The target is gluconate 5-dehydrogenase from Bacillaceae, with the sequence: MKSSLFDLSGCTALITGGGTGLGRIMAETLAEYGAEVAVCSRNIAHGLETAELITARYGRKAKAYSCNVAVEEEVIEVVQRVTEDFGPIHILINNSGTTWGEKVEEMPYEAWKKVMDVNLGGTFLMSKYVGRQMIQNRQGKIINIGSVAGIKAEAPDVLNAIGYSASKAGIHHFTKDLARKWGEYGINVNAIAPGFFESKMTRHVLSENQEKIIHKNPMKRLGDPDSLKGAVMLLASRASDHITGQIIAVDGGSSL

The starting design is a 64-residue, three-helix minibinder, with the sequence: MTKEEIYELAEEVYEELVDQGLFSKKTALQAFEDVSGNPSEEELKLFDEAFKQFFEDKLEDKVN

Here is the predicted structure of the unmutated complex.
Amino acid sequence: MKSSLFDLSGCTALITGGGTGLGRIMAETLAEYGAEVAVCSRNIAHGLETAELITARYGRKAKAYSCNVAVEEEVIEVVQRVTEDFGPIHILINNSGTTWGEKVEEMPYEAWKKVMDVNLGGTFLMSKYVGRQMIQNRQGKIINIGSVAGIKAEAPDVLNAIGYSASKAGIHHFTKDLARKWGEYGINVNAIAPGFFESKMTRHVLSENQEKIIHKNPMKRLGDPDSLKGAVMLLASRASDHITGQIIAVDGGSSL
Amino acid sequence: MTKEEIYELAEEVYEELVDQGLFSKKTALQAFEDVSGNPSEEELKLFDEAFKQFFEDKLEDKVN
Repeated sequence: MKSSLFDLSGCTALITGGGTGLGRIMAETLAEYGAEVAVCSRNIAHGLETAELITARYGRKAKAYSCNVAVEEEVIEVVQRVTEDFGPIHILINNSGTTWGEKVEEMPYEAWKKVMDVNLGGTFLMSKYVGRQMIQNRQGKIINIGSVAGIKAEAPDVLNAIGYSASKAGIHHFTKDLARKWGEYGINVNAIAPGFFESKMTRHVLSENQEKIIHKNPMKRLGDPDSLKGAVMLLASRASDHITGQIIAVDGGSSL
Repeated sequence: MTKEEIYELAEEVYEELVDQGLFSKKTALQAFEDVSGNPSEEELKLFDEAFKQFFEDKLEDKVN
């Protein structure tokens, strides 16, 4: 019997982009199950709110840091600071991301570069520097946040963000390749690929296409952001000790 | 809405939609139209100006 299968007590988690949206939900979920949590983002203000909420609600140590994941020197510094403040990092969630929607023929190259640098470059840089200590400690869980946009191409009226889609496909293959290389060190590397989900803005943004998106979804609804909690806990905990290199779509089947 | 309020709305929309890949000028405009109701041609021009500044700022974003 493994009653402690999802217990994260004694673990430190670092979540990039942990101040808002899905990153905040994942940070809170890990803390609920016992983890101490470091969140980082370019704008520290939202991360501070997340850290305060975690401490108040769950009594867990939580701290916020400023970091542009696309800047190698900032990644080196934040990993060092988190390690000094918390000790070894056991769980890394690479969630920082950006996007720019635009017709392919009109997309500025600099916007493309920024999307690639943040999404794919940032995933690489964080994995590199956190991974050095995970290798020495011979344990670690890395969870990369992809997207169904990296699995299935959508019509332009549903999603028109080719840099984002390409970067998320790159993250999926990066996940597989890194898992192959770091499995011998006892490091699991997996990805979650979210589909479209409910938020306060989706009513305004998806109104023209929402019915179309819902009809194409096998489960006939947008995702609930809380639906990610199960996949996060599986991949962050001992429950996934023999799961690596996997891309888990949490999308109601929309990528099929 | 003022230019500053439109800029702040664009930031709010960005923060909420970026995780899903849904941020664009079109989605920011849809949010603006929902808040404004039926915006005038003058209000739409103000949106274009605010969004252009927002886009340039995001490309040069150095927020810590």

The site has two main flanks. One runs from target Phe196 to Leu206 and meets the binder's first two helices and the loop between them. The other, around target Thr98, Trp100 and Ala111, meets the third helix and parts of the first helix and loop. Target Leu22, Arg42 and Tyr164 offer further contacts.

All structures and outcomes here are computed, and none has been tested by experiment. Each round mutates the incumbent, the best design so far, and is judged against it.

## Round 1: Leu22Asn and Asp61Glu

The predicted outcome of Leu22Asn with Asp61Glu is a loss of binding. In the incumbent, binder Leu22 sits in the loop after the first helix, against target Phe196 and Leu206, while Asp61 in the tail forms a salt bridge with target Arg42. The mutant cannot be placed reliably, so its contacts are unknown. Glutamate keeps the charge, making a polar amide on a hydrophobic patch the likelier problem.

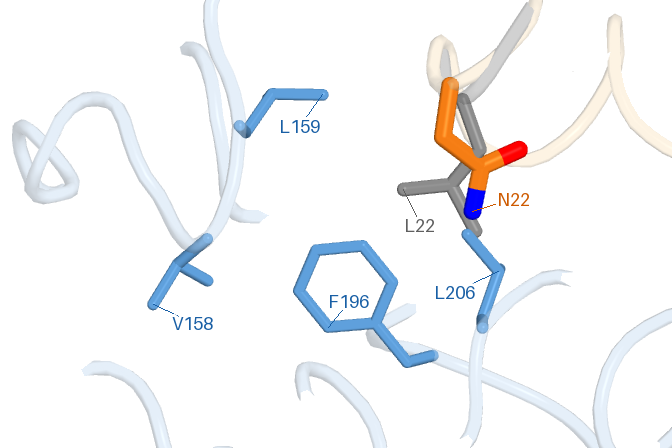
Leu22Asn is shown near target Phe196 and Leu206, with the old side chain gray, the new one orange and target residues blue. These views use one predicted model apiece and draw its polar contacts as dashes; only those that persist from model to model count as bonds in the text.

## Round 2: Gln20Asp and Lys25Ser

Once Gln20Asp and Lys25Ser are made, the binder is expected to grip far more loosely than the incumbent. Gln20, ending the first helix, lies against target Phe196 and Phe197 and hydrogen-bonds to the latter's backbone. Lys25, in the second helix, only grazes target Gly101. No dependable complex emerges, but a shorter, charged aspartate plausibly fits this aromatic surface poorly.

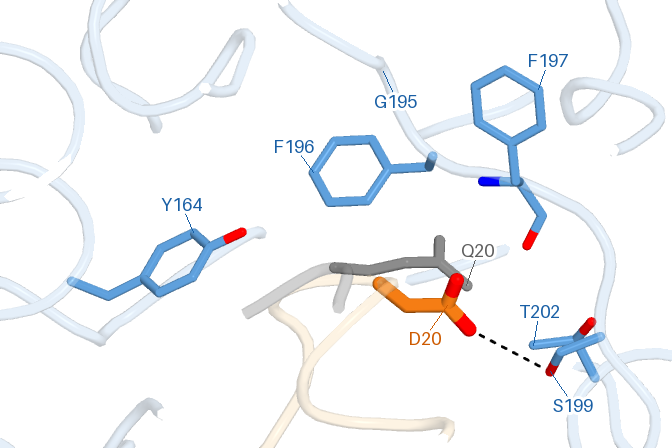
Gln20Asp is shown with target Tyr164, Phe196 and Phe197.

## Round 3: Leu22Thr and Asn64Asp

With Leu22Thr and Asn64Asp, the modelled interaction is severely undermined. The binder's terminal Asn64 only brushes target Arg42, Asn43 and Ser66, so suspicion falls on the loop. Although the new arrangement is uncertain, threonine is probably too short and polar to cover target Phe196 and Leu206 as leucine does.

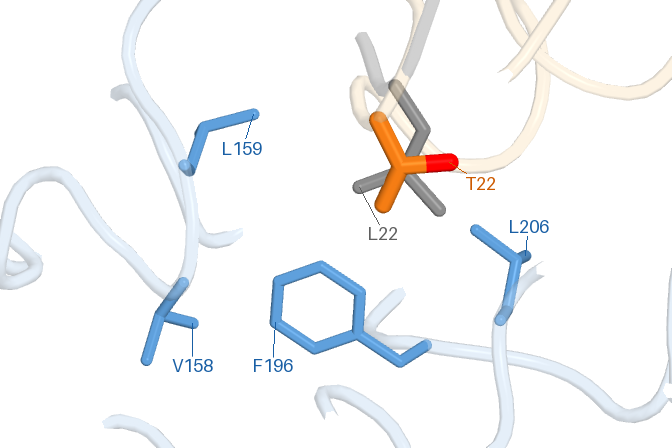
Leu22Thr is shown with target Val158, Leu159, Phe196 and Leu206.

## Round 4: Asp19Pro and Phe23Leu

Computationally, the binder carrying Asp19Pro and Phe23Leu binds less favorably than the incumbent. Asp19, late in the first helix, touches the target's Leu22 and hydrogen-bonds to its backbone, while its own backbone bonds to target Tyr164. Loop residue Phe23 rests on target Trp100 and shares a backbone hydrogen bond with target Gly101. The mutant's contacts are unresolved, but proline lacks the carboxylate and leucine the aromatic face, and either loss could matter.

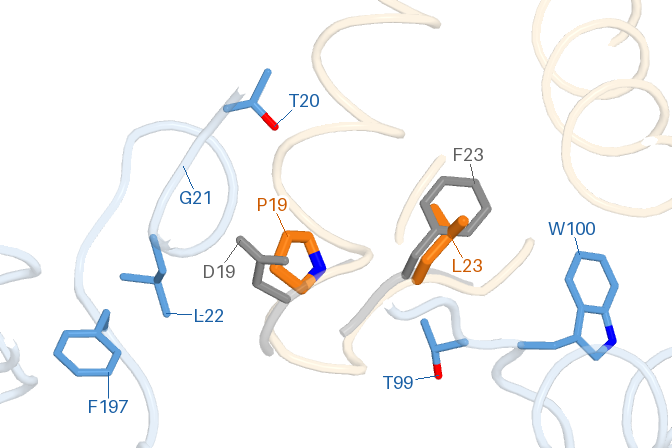
Asp19Pro and Phe23Leu are shown with target Leu22, Trp100 and Phe197.

## Round 5: Glu16Met and Asp19Ala

Glu16Met with Asp19Ala is predicted to be highly detrimental to binding. Glu16, in the first helix, hydrogen-bonds to target Ser199 and the Met201 backbone, and lies along Lys200 and Met201. Neither new side chain can reproduce a carboxylate's hydrogen bonds, which may explain why no convincing complex forms in the model.

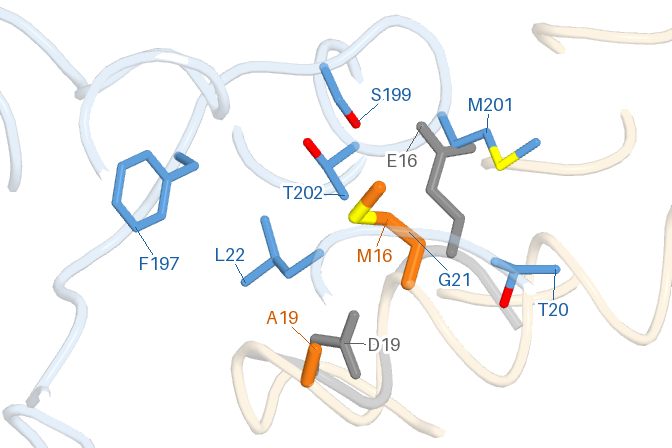
Glu16Met and Asp19Ala are shown with target Leu22, Ser199 and Met201.

## Round 6: Leu17Phe and Asp34Ser

The outcome of Leu17Phe with Asp34Ser is no real change in predicted binding. In the first helix, phenylalanine keeps leucine's contacts with target Met201 and Val205 and adds Thr202 and Leu206. In the second, serine gives up aspartate's hydrogen bond to target His204 and scarcely reaches it. The backbone bond from binder Lys58 to target Lys114 also disappears. Gains and losses may cancel, and neither mutation is kept.

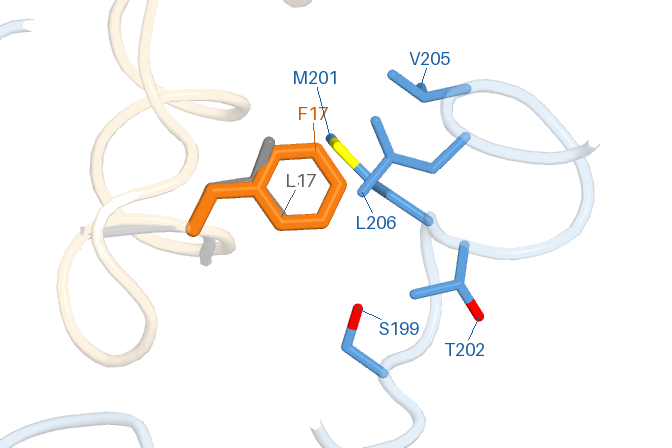
Leu17Phe is shown with target Met201, Thr202, Val205 and Leu206.

## Round 7: Gly21Ser and Lys58Asp

After Gly21Ser and Lys58Asp, the binder is expected to hold the target much more loosely. Both original residues hydrogen-bond through their backbones, loop Gly21 to target Tyr164 and third-helix Lys58 to target Lys114, so those contacts alone do not explain the result. With no trustworthy mutant structure, one possibility is that the turn needs glycine's small size and flexibility.

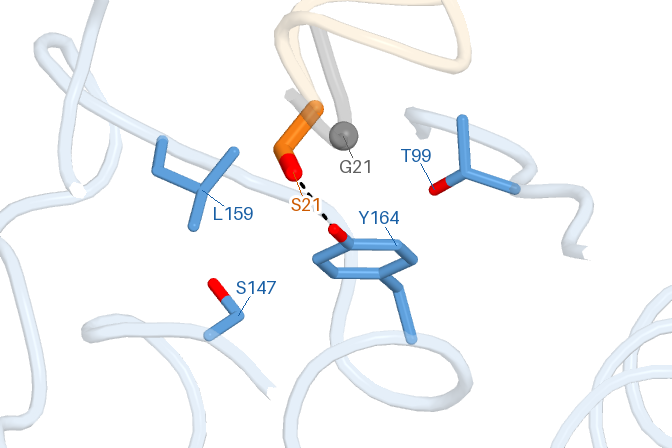
Gly21Ser is shown with target Thr99, Ser147, Leu159 and Tyr164.

## Round 8: Leu17Arg and Asp19Phe

Owing to Leu17Arg and Asp19Phe, the computed interaction is greatly weakened. Arginine brings a charge where leucine meets the nonpolar target Met201 and Val205. Phenylalanine puts a bulky ring where aspartate bonds to the backbone of target Leu22. Either could dislodge the first helix, though the mutant's placement is too uncertain to tell.

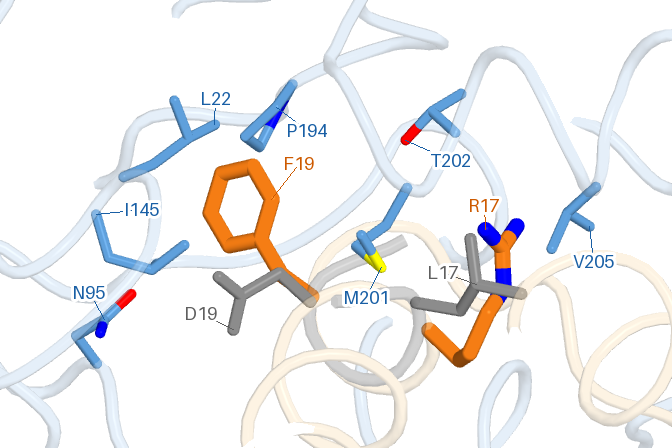
Asp19Phe and Leu17Arg are shown with target Leu22, Asn95, Met201 and Val205.

## Round 9: Leu22Gln and Asp34Glu

In the calculation, the binder carrying Leu22Gln and Asp34Glu compares very unfavorably with the incumbent. Its binding geometry is undetermined. The longer glutamate may disturb the hydrogen bond to target His204, but that bond is lost without net harm in round 6. A polar group facing target Phe196 and Leu206 is again the stronger suspect.

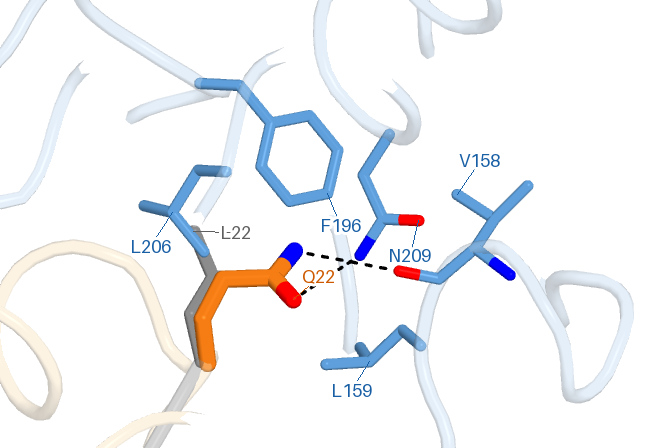
Leu22Gln is shown with target Phe196, Leu206 and Asn209.

## Round 10: Leu17His and Ser24Asn

Leu17His with Ser24Asn is expected to be very damaging to binding. No reliable new contacts can be read. Round 6 suggests that a ring fits at binder position 17, so histidine's polarity beside target Met201 and Val205 is a likelier difficulty than its size. Asparagine might also crowd the spot where loop residue Ser24 meets target Gly101.

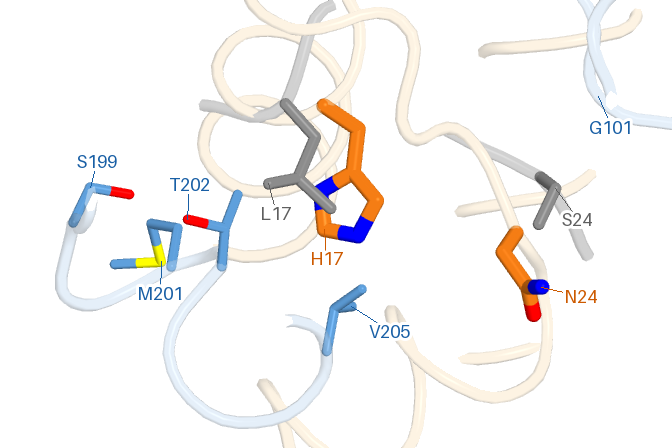
Leu17His and Ser24Asn are shown with target Gly101, Met201 and Val205.

## Round 11: Gln20Ser and Phe23Leu

The result of Gln20Ser with Phe23Leu is a large loss of predicted binding. The complex is poorly defined, but serine is probably too short to reach target Phe196 and Phe197 as glutamine does, and leucine offers target Trp100 no ring. Phe23Leu never appears alone, so its share of the loss is unknown.

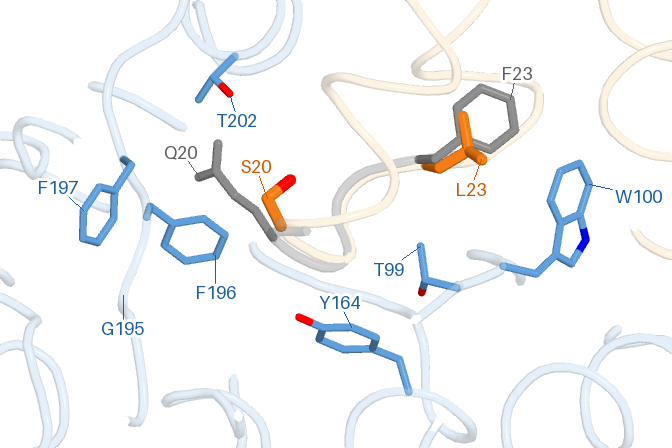
Gln20Ser and Phe23Leu are shown with target Trp100, Phe196 and Phe197.

## Round 12: Gln20Val and Gly21Met

Once Gln20Val and Gly21Met are introduced, the modelled grip is far looser than the incumbent's. Valine's side chain cannot hydrogen-bond to the backbone of target Phe197, and methionine adds bulk where glycine approaches target Tyr164. The binder finds no clear position, consistent with a closely fitted junction between its first helix and loop.

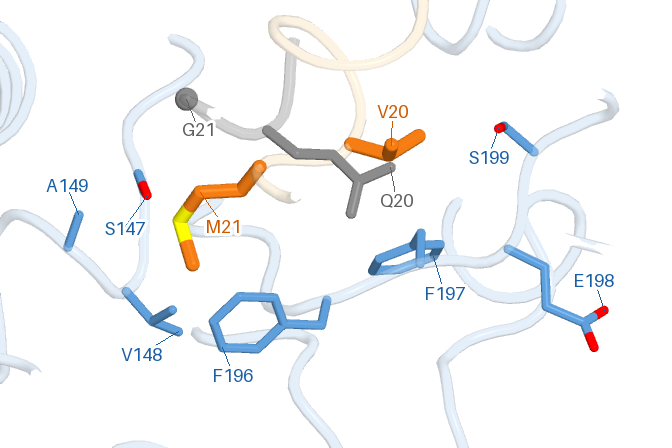
Gly21Met and Gln20Val are shown with target Ser147, Phe196 and Phe197.

## Round 13: Glu16Asp and Ala31Val

With Glu16Asp and Ala31Val, the predicted interaction is reinforced. Aspartate keeps glutamate's hydrogen bonds to target Ser199 and the Met201 backbone and adds one to the Lys200 backbone. The shorter carboxylate appears well placed for this loop, which leads into a target helix. In the binder's second helix, Ala31 has no consistent contact, whereas valine reaches target Met201 and His204. Either mutation could supply the gain, and both pass into the new incumbent.

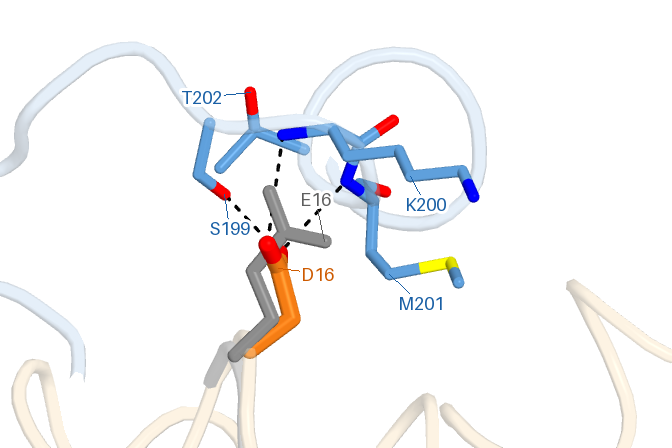
Glu16Asp is shown with target Ser199, Lys200, Met201 and Thr202.

## Round 14: Phe51Pro and Phe55Asn

Computationally, the binder carrying Phe51Pro and Phe55Asn binds far less favorably than the new incumbent. Both third-helix phenylalanines lean on target Trp100, and Phe55 also meets target Pro108 and Ala111. The mutant has no well-supported placement. Removing the rings presumably strips this hydrophobic cluster, and proline may also break the helix.

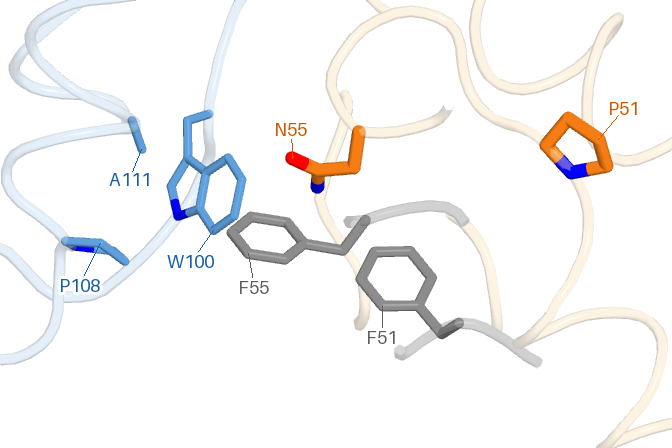
Phe55Asn and Phe51Pro are shown with target Trp100, Pro108 and Ala111.

## Round 15: Asp19Leu and Leu22Val

Relative to the incumbent, Asp19Leu with Leu22Val is predicted to be strongly detrimental. Leucine cannot make aspartate's side-chain hydrogen bond to the target backbone. Valine remains hydrophobic but may fall short of target Phe196 and Leu206. No credible structure is obtained, and the two effects cannot be separated.

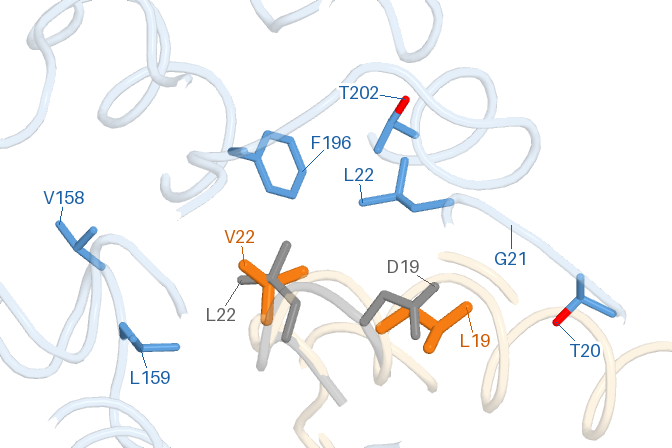
Binder mutations Leu22Val and Asp19Leu are shown with target Leu22, Leu159 and Phe196.

## Round 16: Thr27Val and Lys58Phe

The outcome of Thr27Val with Lys58Phe is a large gain in predicted binding. In the second helix, valine keeps threonine's contact with target Val205 while exchanging a hydroxyl for a methyl group suited to that nonpolar neighbor. Phe58 retains the backbone bond to target Lys114 and now settles against target Thr98, Trp100, Ala111 and Lys114.

Elsewhere, binder Phe54 comes to touch target Trp100 and the backbone of binder Val63 bonds to target Arg42, while binder Val31 leaves target Met201. The enlarged aromatic cluster is an attractive explanation, although neither mutation is tested alone. Both are carried forward.

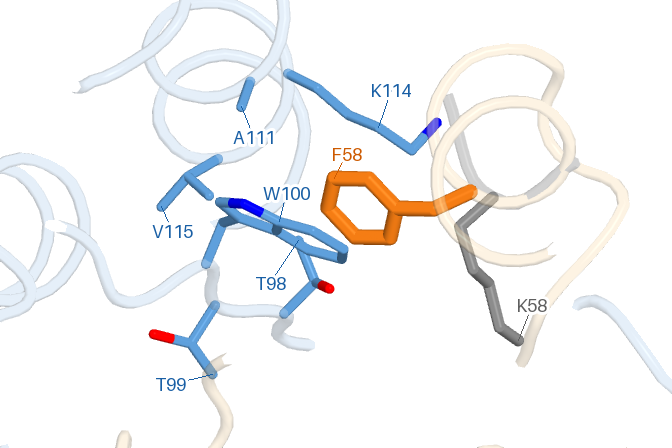
Lys58Phe is shown with target Thr98, Trp100, Ala111 and Lys114.

## What the target favors

The best design combines Glu16Asp, Thr27Val, Ala31Val and Lys58Phe and is predicted to bind far better than the start. Its sequence is: MTKEEIYELAEEVYEDLVDQGLFSKKVALQVFEDVSGNPSEEELKLFDEAFKQFFEDFLEDKVN

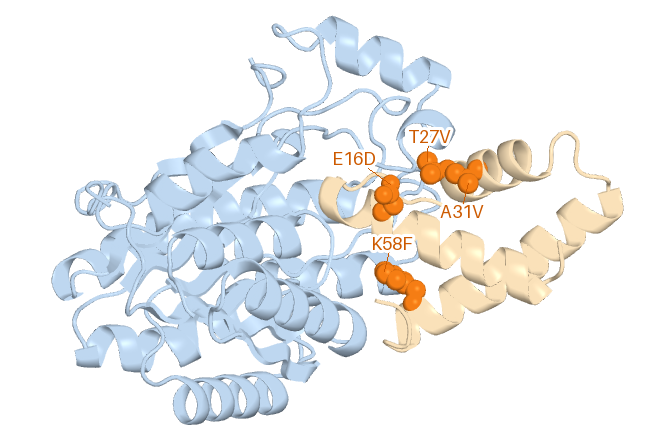
The final complex is shown with the target pale blue, the binder pale orange and the side chains that differ from the start as orange spheres.

Because all mutations come in pairs, preferences at single positions are inferences. In the binder's first helix, the predictions favor polar side chains that reach the target backbone: a carboxylate at 16, with aspartate in the best design, aspartate at 19 and glutamine at 20. In the following loop they favor keeping glycine at 21, leucine at 22 against target Phe196 and Leu206, and a small serine at 24.

The target surface formed by Met201, His204 and Val205 is best matched by nonpolar binder residues, namely leucine or perhaps phenylalanine at 17, and valine at 27 and 31. Around target Trp100, the predictions favor aromatic rings at binder positions 23, 51, 54, 55 and 58.

The changes to avoid, on these predictions, are polar residues at binder position 17, polar or shorter ones at 22, loss of the hydrogen-bonding groups at 16, 19 and 20, shortening of Gln20, added bulk at 21, and proline or polar residues in place of the third helix's rings.